Side-chain changes in a minibinder designed against a thiosulfate sulfurtransferase

The target, a thiosulfate sulfurtransferase from a Chloroflexota bacterium, has the sequence: MRRGLMMTSNADGWARPELICETDWLAEHIDDDDVVVLDCDLLDAYLRLHIPGAVWSLSRYWKTDPRDDSQIYGMSDPAQWAQLVGRLGITPDTTVVGYDGSGSLYAARTWWTFDRFGHTNFKILHGGLDKWYAEGRPLSRQNLRPRSVEYPVPPAPHDDSICRLDDIPGAIEDDNHVFWDVRSDGEWTGANKRGTQRGGRIPGAAHLEWLETLEEPVRTLKPAAELRQMLADLGITPETTVTTY

The 93-residue binder starts as: MKSLEEVREEIAEILAKHYPDLFGEDFDPDEDFTLEKRDDGSVEARLVTASGNVVEAEGDEDGYLAPSSPNEDLSRSSWEAIEDIIFSLYMHD

Folding the sequences together gives this model.
Amino acid sequence: MRRGLMMTSNADGWARPELICETDWLAEHIDDDDVVVLDCDLLDAYLRLHIPGAVWSLSRYWKTDPRDDSQIYGMSDPAQWAQLVGRLGITPDTTVVGYDGSGSLYAARTWWTFDRFGHTNFKILHGGLDKWYAEGRPLSRQNLRPRSVEYPVPPAPHDDSICRLDDIPGAIEDDNHVFWDVRSDGEWTGANKRGTQRGGRIPGAAHLEWLETLEEPVRTLKPAAELRQMLADLGITPETTVTTY
Amino acid sequence: MKSLEEVREEIAEILAKHYPDLFGEDFDPDEDFTLEKRDDGSVEARLVTASGNVVEAEGDEDGYLAPSSPNEDLSRSSWEAIEDIIFSLYMHD
């Protein structure tokens, strides 16, 4: 009987445990009619190997910053967002499970865009493709395209979740506002390289690369208590306003 | 209700605008990029790059476009162009 092992394996101390799902949960629910699995990696990674039934999330198109003129297909428009989500076979009642093979970097960005437009039933697969693969679970190379459905156009998102350039001077002077520099080699937007190298960072920012929140070998999150202490060492608590960059 | 040719023309403009290094100044949207729907409902895309490389990608009604050759060493720009074609097809019903 393995029930006790599964009931005590993880997640103690998480504020929002519903944002993460374990591989056991996905294996049990992967065939549910109201579950859609999104592979959030780039297309070539999807075509090489993915979780059975997963669809490619169109990963490059989950950009919602209206200041990014280099975006080919911006997602700042609620109607465009709803159209894309519907093309992926997702309805408002769908539980979305997002994953990648890249430490959940792309899955987290996809989650953020769904949360921004009010689709909150989105889980990130803990350990992503790495953990799924390491556990010897089924894999696929079948190139799937979901049947399109209609997604109602949501209200325009409130911009409170975005710190704009005009807001930065006031935010720097706010003692309860921490800028968290999470930057990694994932600076693939190119927006910072308009022929000019603009070195530097926001004054007073705390630095912890996003990769440091993960542990090997399968890039799962570090234990909640450890992460809480690491964030507290940066001055980040539940009462702190945080801007990541 | 756009025809496939109308969609092709819109995609060709995107390709020319965003991938000048891939297609170069001599990009001819009528010669260097084709998009055809086959009798079985599958879609075939063909791109000719400035270096003279030919990228052919095919998807059926059940799948995304994927390169049909062993050119898995495609440049990042080539993969991004394929992604833009797929996205544009998805957003043009």

The target site combines a hydrophobic patch (L43, L47, W56, L58, Y61 and L84) with charged residues, including D44, R60 and R145. The binder lays its second helix across it: R76 pairs with target D44, E83 and D84 pair with target R60, and W79, I86 and F87 cover the patch. A binder loop carrying D62, Y64 and A66 meets target L47 and the stretch from N143 to R145.

All structures and binding outcomes here come from a model's predictions rather than from measurement. Each candidate is compared with the parent sequence, the best design up to that point.

The first candidate combines D62N and E83L and is computed to be strongly unfavorable. In the parent sequence, binder D62 makes a backbone hydrogen bond with target R145, while E83 forms a salt bridge with target R60 and hydrogen bonds to the L43 backbone. Leucine can make neither side-chain interaction, a plausible cause, but the model cannot place this binder reliably and the two changes cannot be separated.

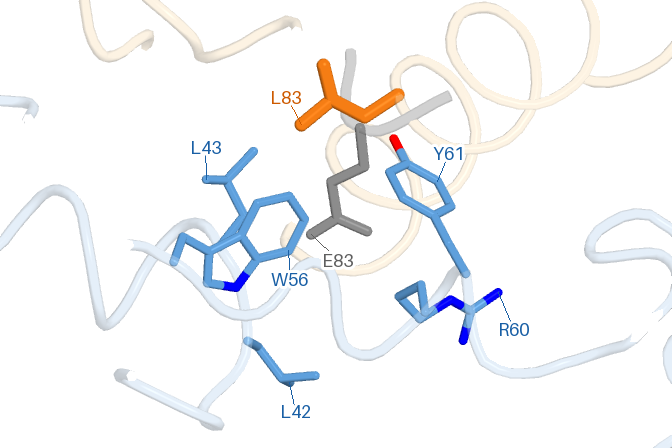
E83L near target L43, W56, R60 and Y61, with the old side chain in gray, the new one in orange and target residues in blue. Each close-up shows one of several predicted models, with close polar atoms joined by dashes; a bond that most other predictions lack is treated as absent in the text.

E83D alone is predicted to be harmful. Aspartate keeps the salt bridge with target R60 but loses both the packing on L43 and the hydrogen bond to its backbone. Charge alone therefore seems insufficient: glutamate's extra carbon probably lets it reach both partners.

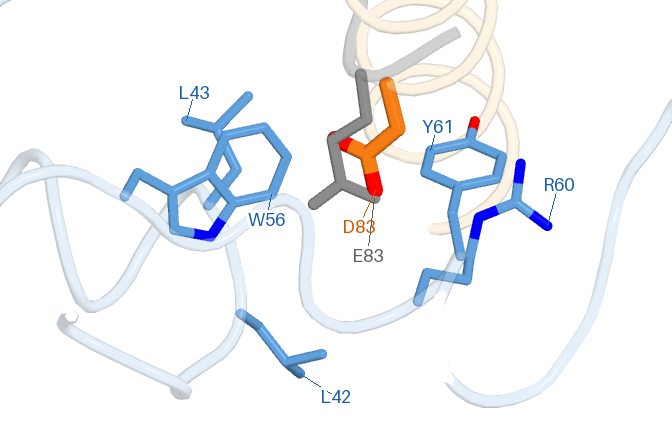
E83D among target L42, L43, W56, R60 and Y61.

One position along the helix, D84Q is predicted to be harmless. Glutamine gives up the salt bridge with target R60 and the packing on I72, retaining only a backbone hydrogen bond with target Y61. Binder E80 now pairs with R60, which may compensate.

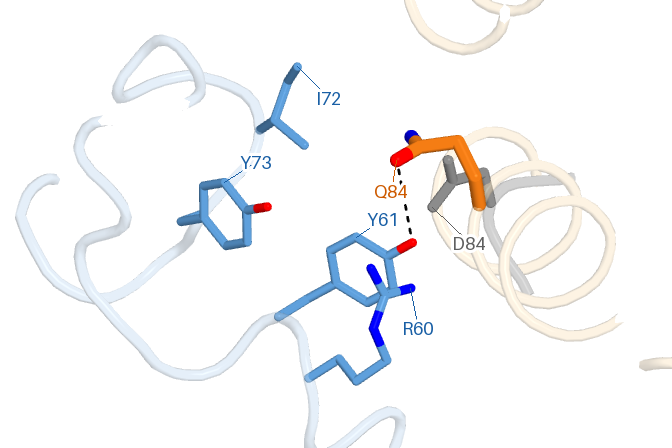
D84Q beside target R60, Y61, I72 and Y73.

D84R is computed to be unfavorable. Arginine merely rests against target Y61, aspartate's polar contacts disappear, and the binder shifts. E80 again pairs with target R60, so the difference from glutamine may lie in bringing a long, positive side chain close to that arginine.

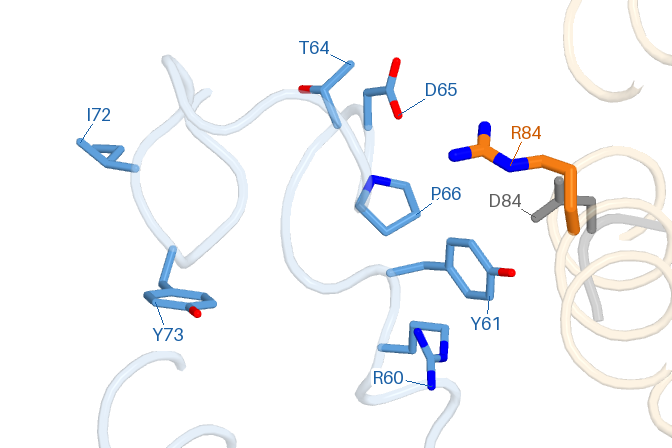
D84R with target R60, Y61, P66, I72 and Y73.

At the binder's C-terminus, D93T is computed to be neutral. Aspartate only grazes target R87, whereas threonine makes a backbone hydrogen bond with it. An added bond at a probably mobile chain end seems to count for little.

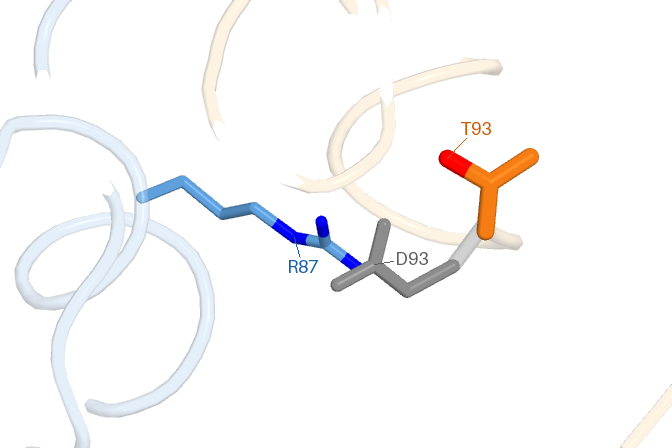
D93T next to target R87.

Together, E61S and D84N are predicted to be harmful. Binder residue 61 loses a marginal contact with target R145. Asparagine at 84 loses the bonds to target R60 and Y61, and binder E83 also loses its salt bridge with R60. Unlike in D84Q, no replacement bridge appears, which may explain the cost, although E61S could contribute.

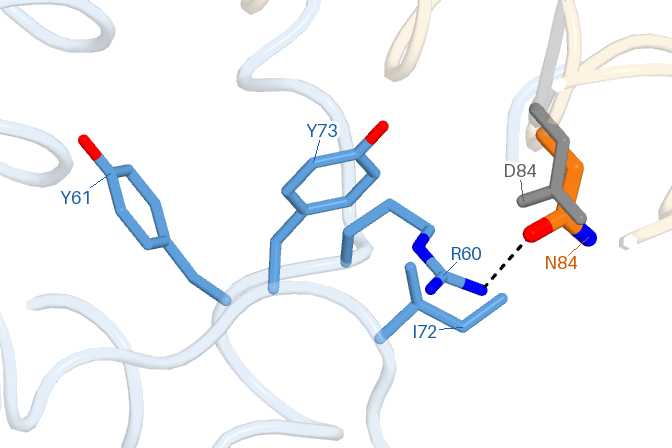
D84N beside target R60, Y61, I72 and Y73.

The pairing of D62E with A66V is predicted to be harmless. Residue 62 loses its backbone hydrogen bond with target R145, and residue 66 moves from target L47 to N143. Meanwhile, binder D60 pairs with R145 and binder P67 settles on L47, so the loop appears to exchange contacts evenly.

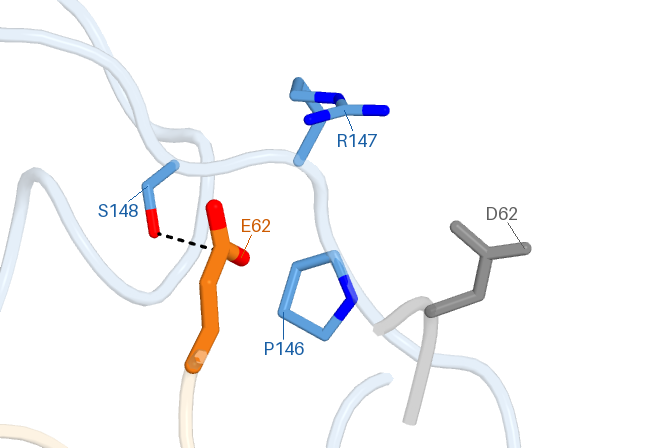
D62E near target P146, R147 and S148, with the old binder laid onto the new pose.

E80S with E83N is computed to be strongly unfavorable. Both glutamates contact target R60 in the parent sequence, and both become shorter and uncharged. This plausibly leaves the arginine without enough support, but no dependable binding arrangement emerges to show it.

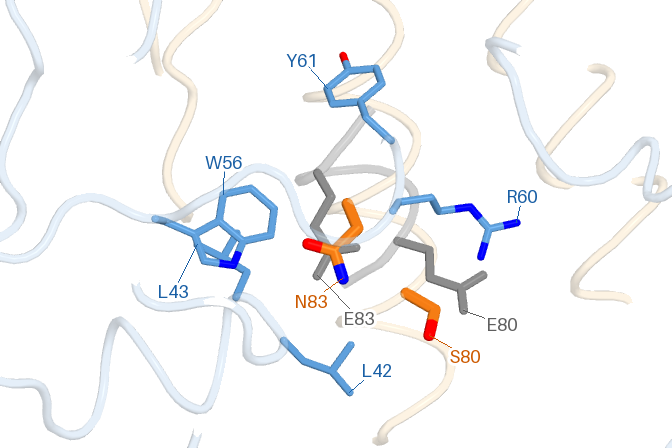
E80S and E83N with target L42, L43, W56, R60 and Y61.

I86T is predicted to be helpful. Isoleucine packs against target L43 and W56, while the smaller, more polar threonine hardly reaches them. Binder G63 gains a backbone hydrogen bond with target R145, and binder Y90 leaves target R87. The smaller residue may let the loop settle closer, though the contacts do not clearly explain the gain. I86T is carried into the parent sequence.

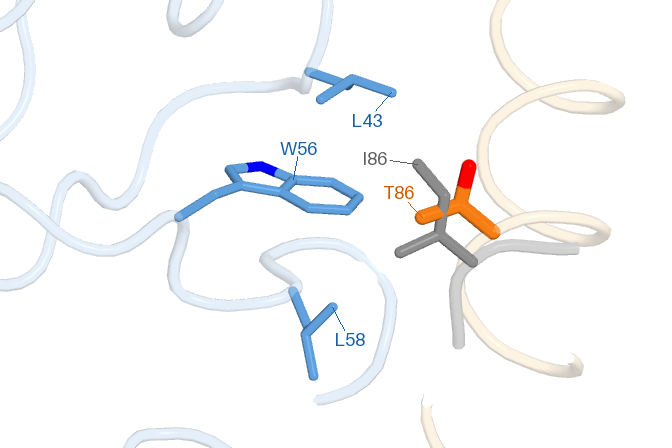
I86T facing target L43, W56 and L58.

The candidate with I82V and E83R is computed to be strongly unfavorable. Binder I82 has only a slight contact with target L43, whereas E83 is engaged with L43, W56, R60 and Y61. Although target D44 is nearby, arginine would replace the salt bridge to R60 with a meeting of like charges. That is the likelier cause, but the changes are not isolated and the complex is too uncertain to inspect.

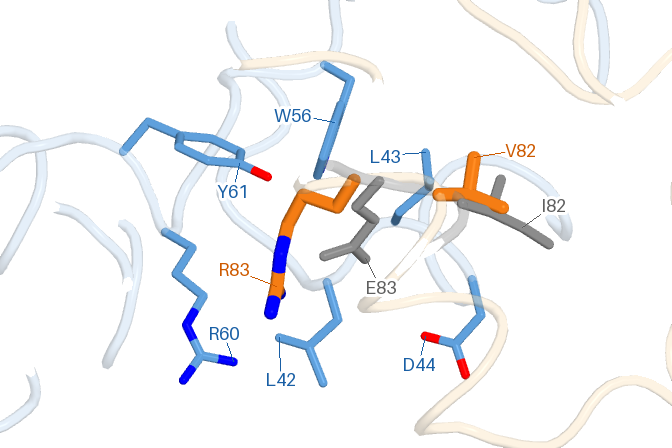
I82V and E83R with target L43, D44, W56, R60 and Y61.

Y64W combined with E80L is computed to be favorable. Tryptophan keeps tyrosine's packing on target L43, Y46, W56, N143 and R145, extends it to L58, and trades a hydrogen bond to the W56 backbone for one to the L144 backbone. Leucine at 80 still packs on target R60 and adds a backbone hydrogen bond with it. The larger ring may fill the hydrophobic patch better, and leucine may suit the nonpolar stem of the arginine, but neither can be credited alone. Both changes join I86T in the parent sequence.

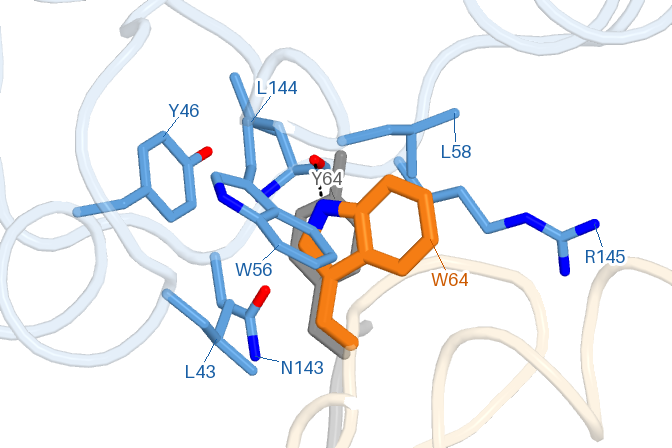
Y64W among target L43, Y46, W56, L58, N143, L144 and R145.

L80S is predicted to be very harmful. Serine loses the packing and hydrogen bond with target R60, and the binder shifts. Binder I14 and H18, which in the parent sequence now rest on target R67, come away, and binder D62 loses its bond with R145. Position 80 seems to need enough length to lie along R60, which leucine and glutamate both have. Serine is also less suited to a helix.

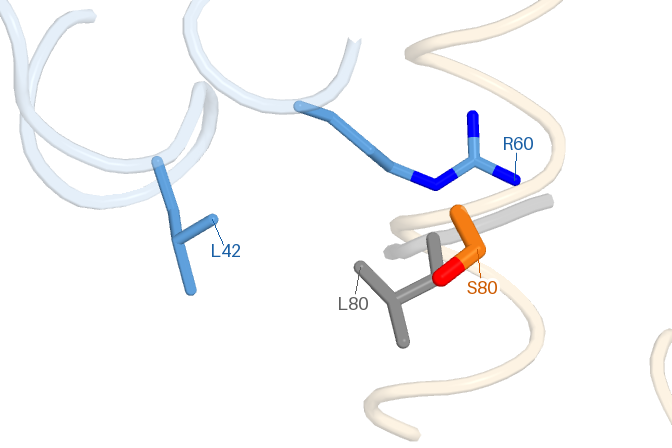
L80S beside target L42 and R60.

The combination of N53D and A66D is computed to be strongly unfavorable. Binder residue 53, in a strand, has no lasting target contact before or after. Residue 66 moves from target L47 to N143, and the binder shifts, again losing the I14, H18 and D62 contacts. Valine makes the same move in an earlier candidate without a predicted penalty, so a charge beside the hydrophobic patch may be the problem, although an effect of N53D on the fold cannot be excluded.

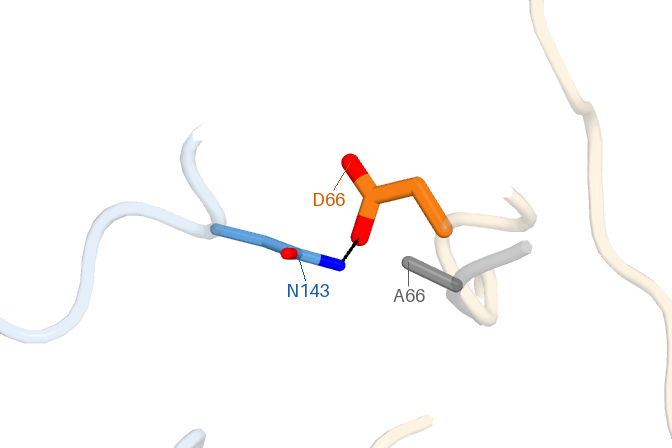
A66D near target N143, with the old binder laid onto the new pose.

G59L, in the same binder strand, is predicted to be very harmful. Neither glycine nor leucine holds a contact with the target, yet binder I14 and H18 leave target R67 and D62 loses its bond with R145. The effect is presumably indirect: a bulky side chain may disturb the binder's own packing or the turn into its contact loop.

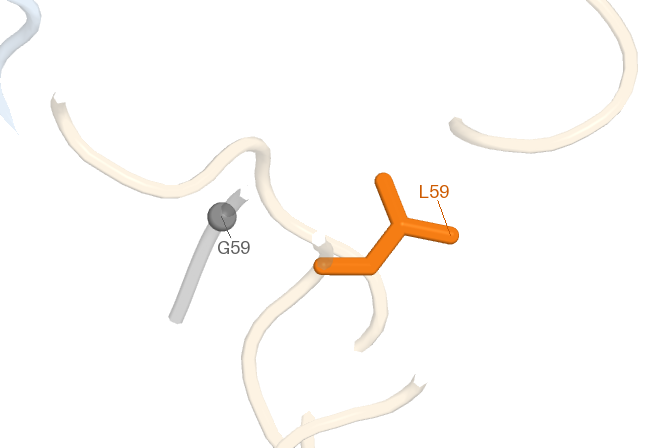
G59L, with no target residue close enough to be drawn.

F87K is computed to be strongly unfavorable. The binder's phenylalanine packs against target L58, Y61 and L84, and lysine keeps only Y61. Salt bridges from binder D84 to target R67 and from D93 to R145 also disappear. A flexible, charged chain is probably a poor substitute for a ring in this hydrophobic hollow.

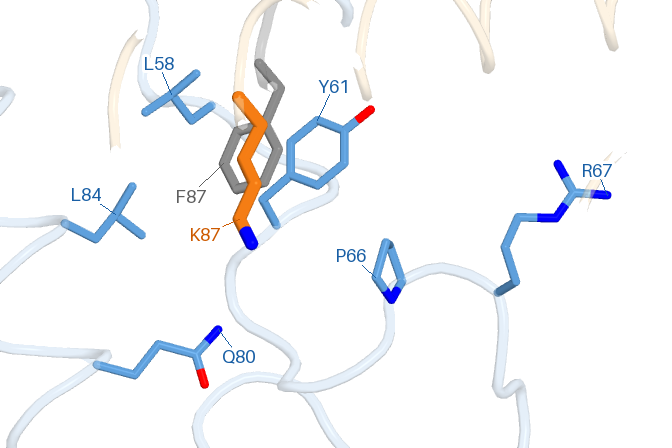
F87K among target L58, Y61, R67 and L84.

In the binder loop, E61P is computed to be neutral. Glutamate only brushes target R145, while proline makes a backbone hydrogen bond with it. Binder W64 loses its bond to target L144 and A66 leaves L47, so gains and losses appear to cancel. The change is not kept.

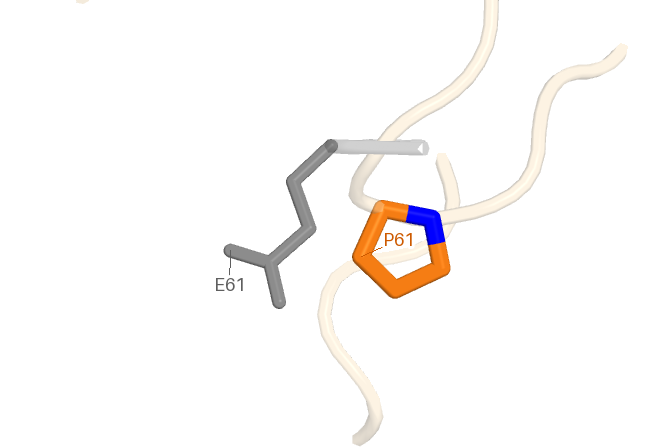
E61P, with the old binder laid onto the new pose and no target residue close enough to be drawn.

The best design carries Y64W, E80L and I86T. Its interface is modelled with confidence and is predicted to be far more favorable than the starting one. Its sequence is: MKSLEEVREEIAEILAKHYPDLFGEDFDPDEDFTLEKRDDGSVEARLVTASGNVVEAEGDEDGWLAPSSPNEDLSRSSWLAIEDITFSLYMHD

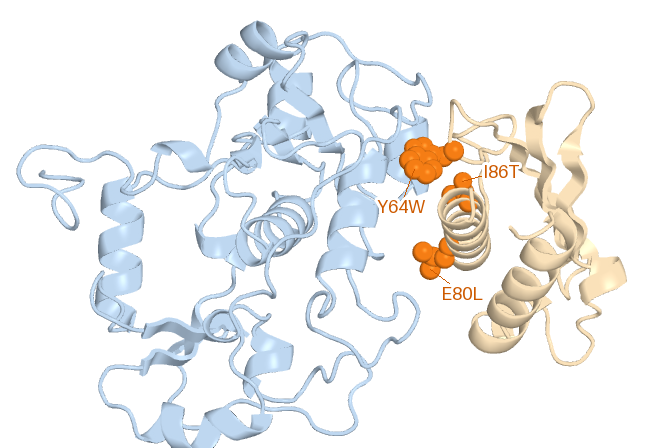
The final complex, with the target in pale blue, the binder in pale orange and the side chains that differ from the start as orange spheres.

Against this target, the predictions favor a binder that covers the hydrophobic patch while satisfying R60. Binder position 83 prefers glutamate, which reaches both target R60 and the L43 backbone. Position 80 prefers a side chain long enough to pack on R60, and 87 a hydrophobic ring against target L58, Y61 and L84. Tryptophan at 64 is favored in combination with leucine at 80, and threonine is favored over isoleucine at 86. Position 84 accepts aspartate or glutamine, while 61, 62 and 93 show some latitude. Binder R76 and W79 contact target D44 and L47 in both the starting and final designs, but are untested. The predictions argue against shortening residue 80 or 83, placing positive charge at 84 or 87, and adding bulk at G59. With less certainty, they also disfavor removing or reversing the charge at 83 and placing an acid at 66.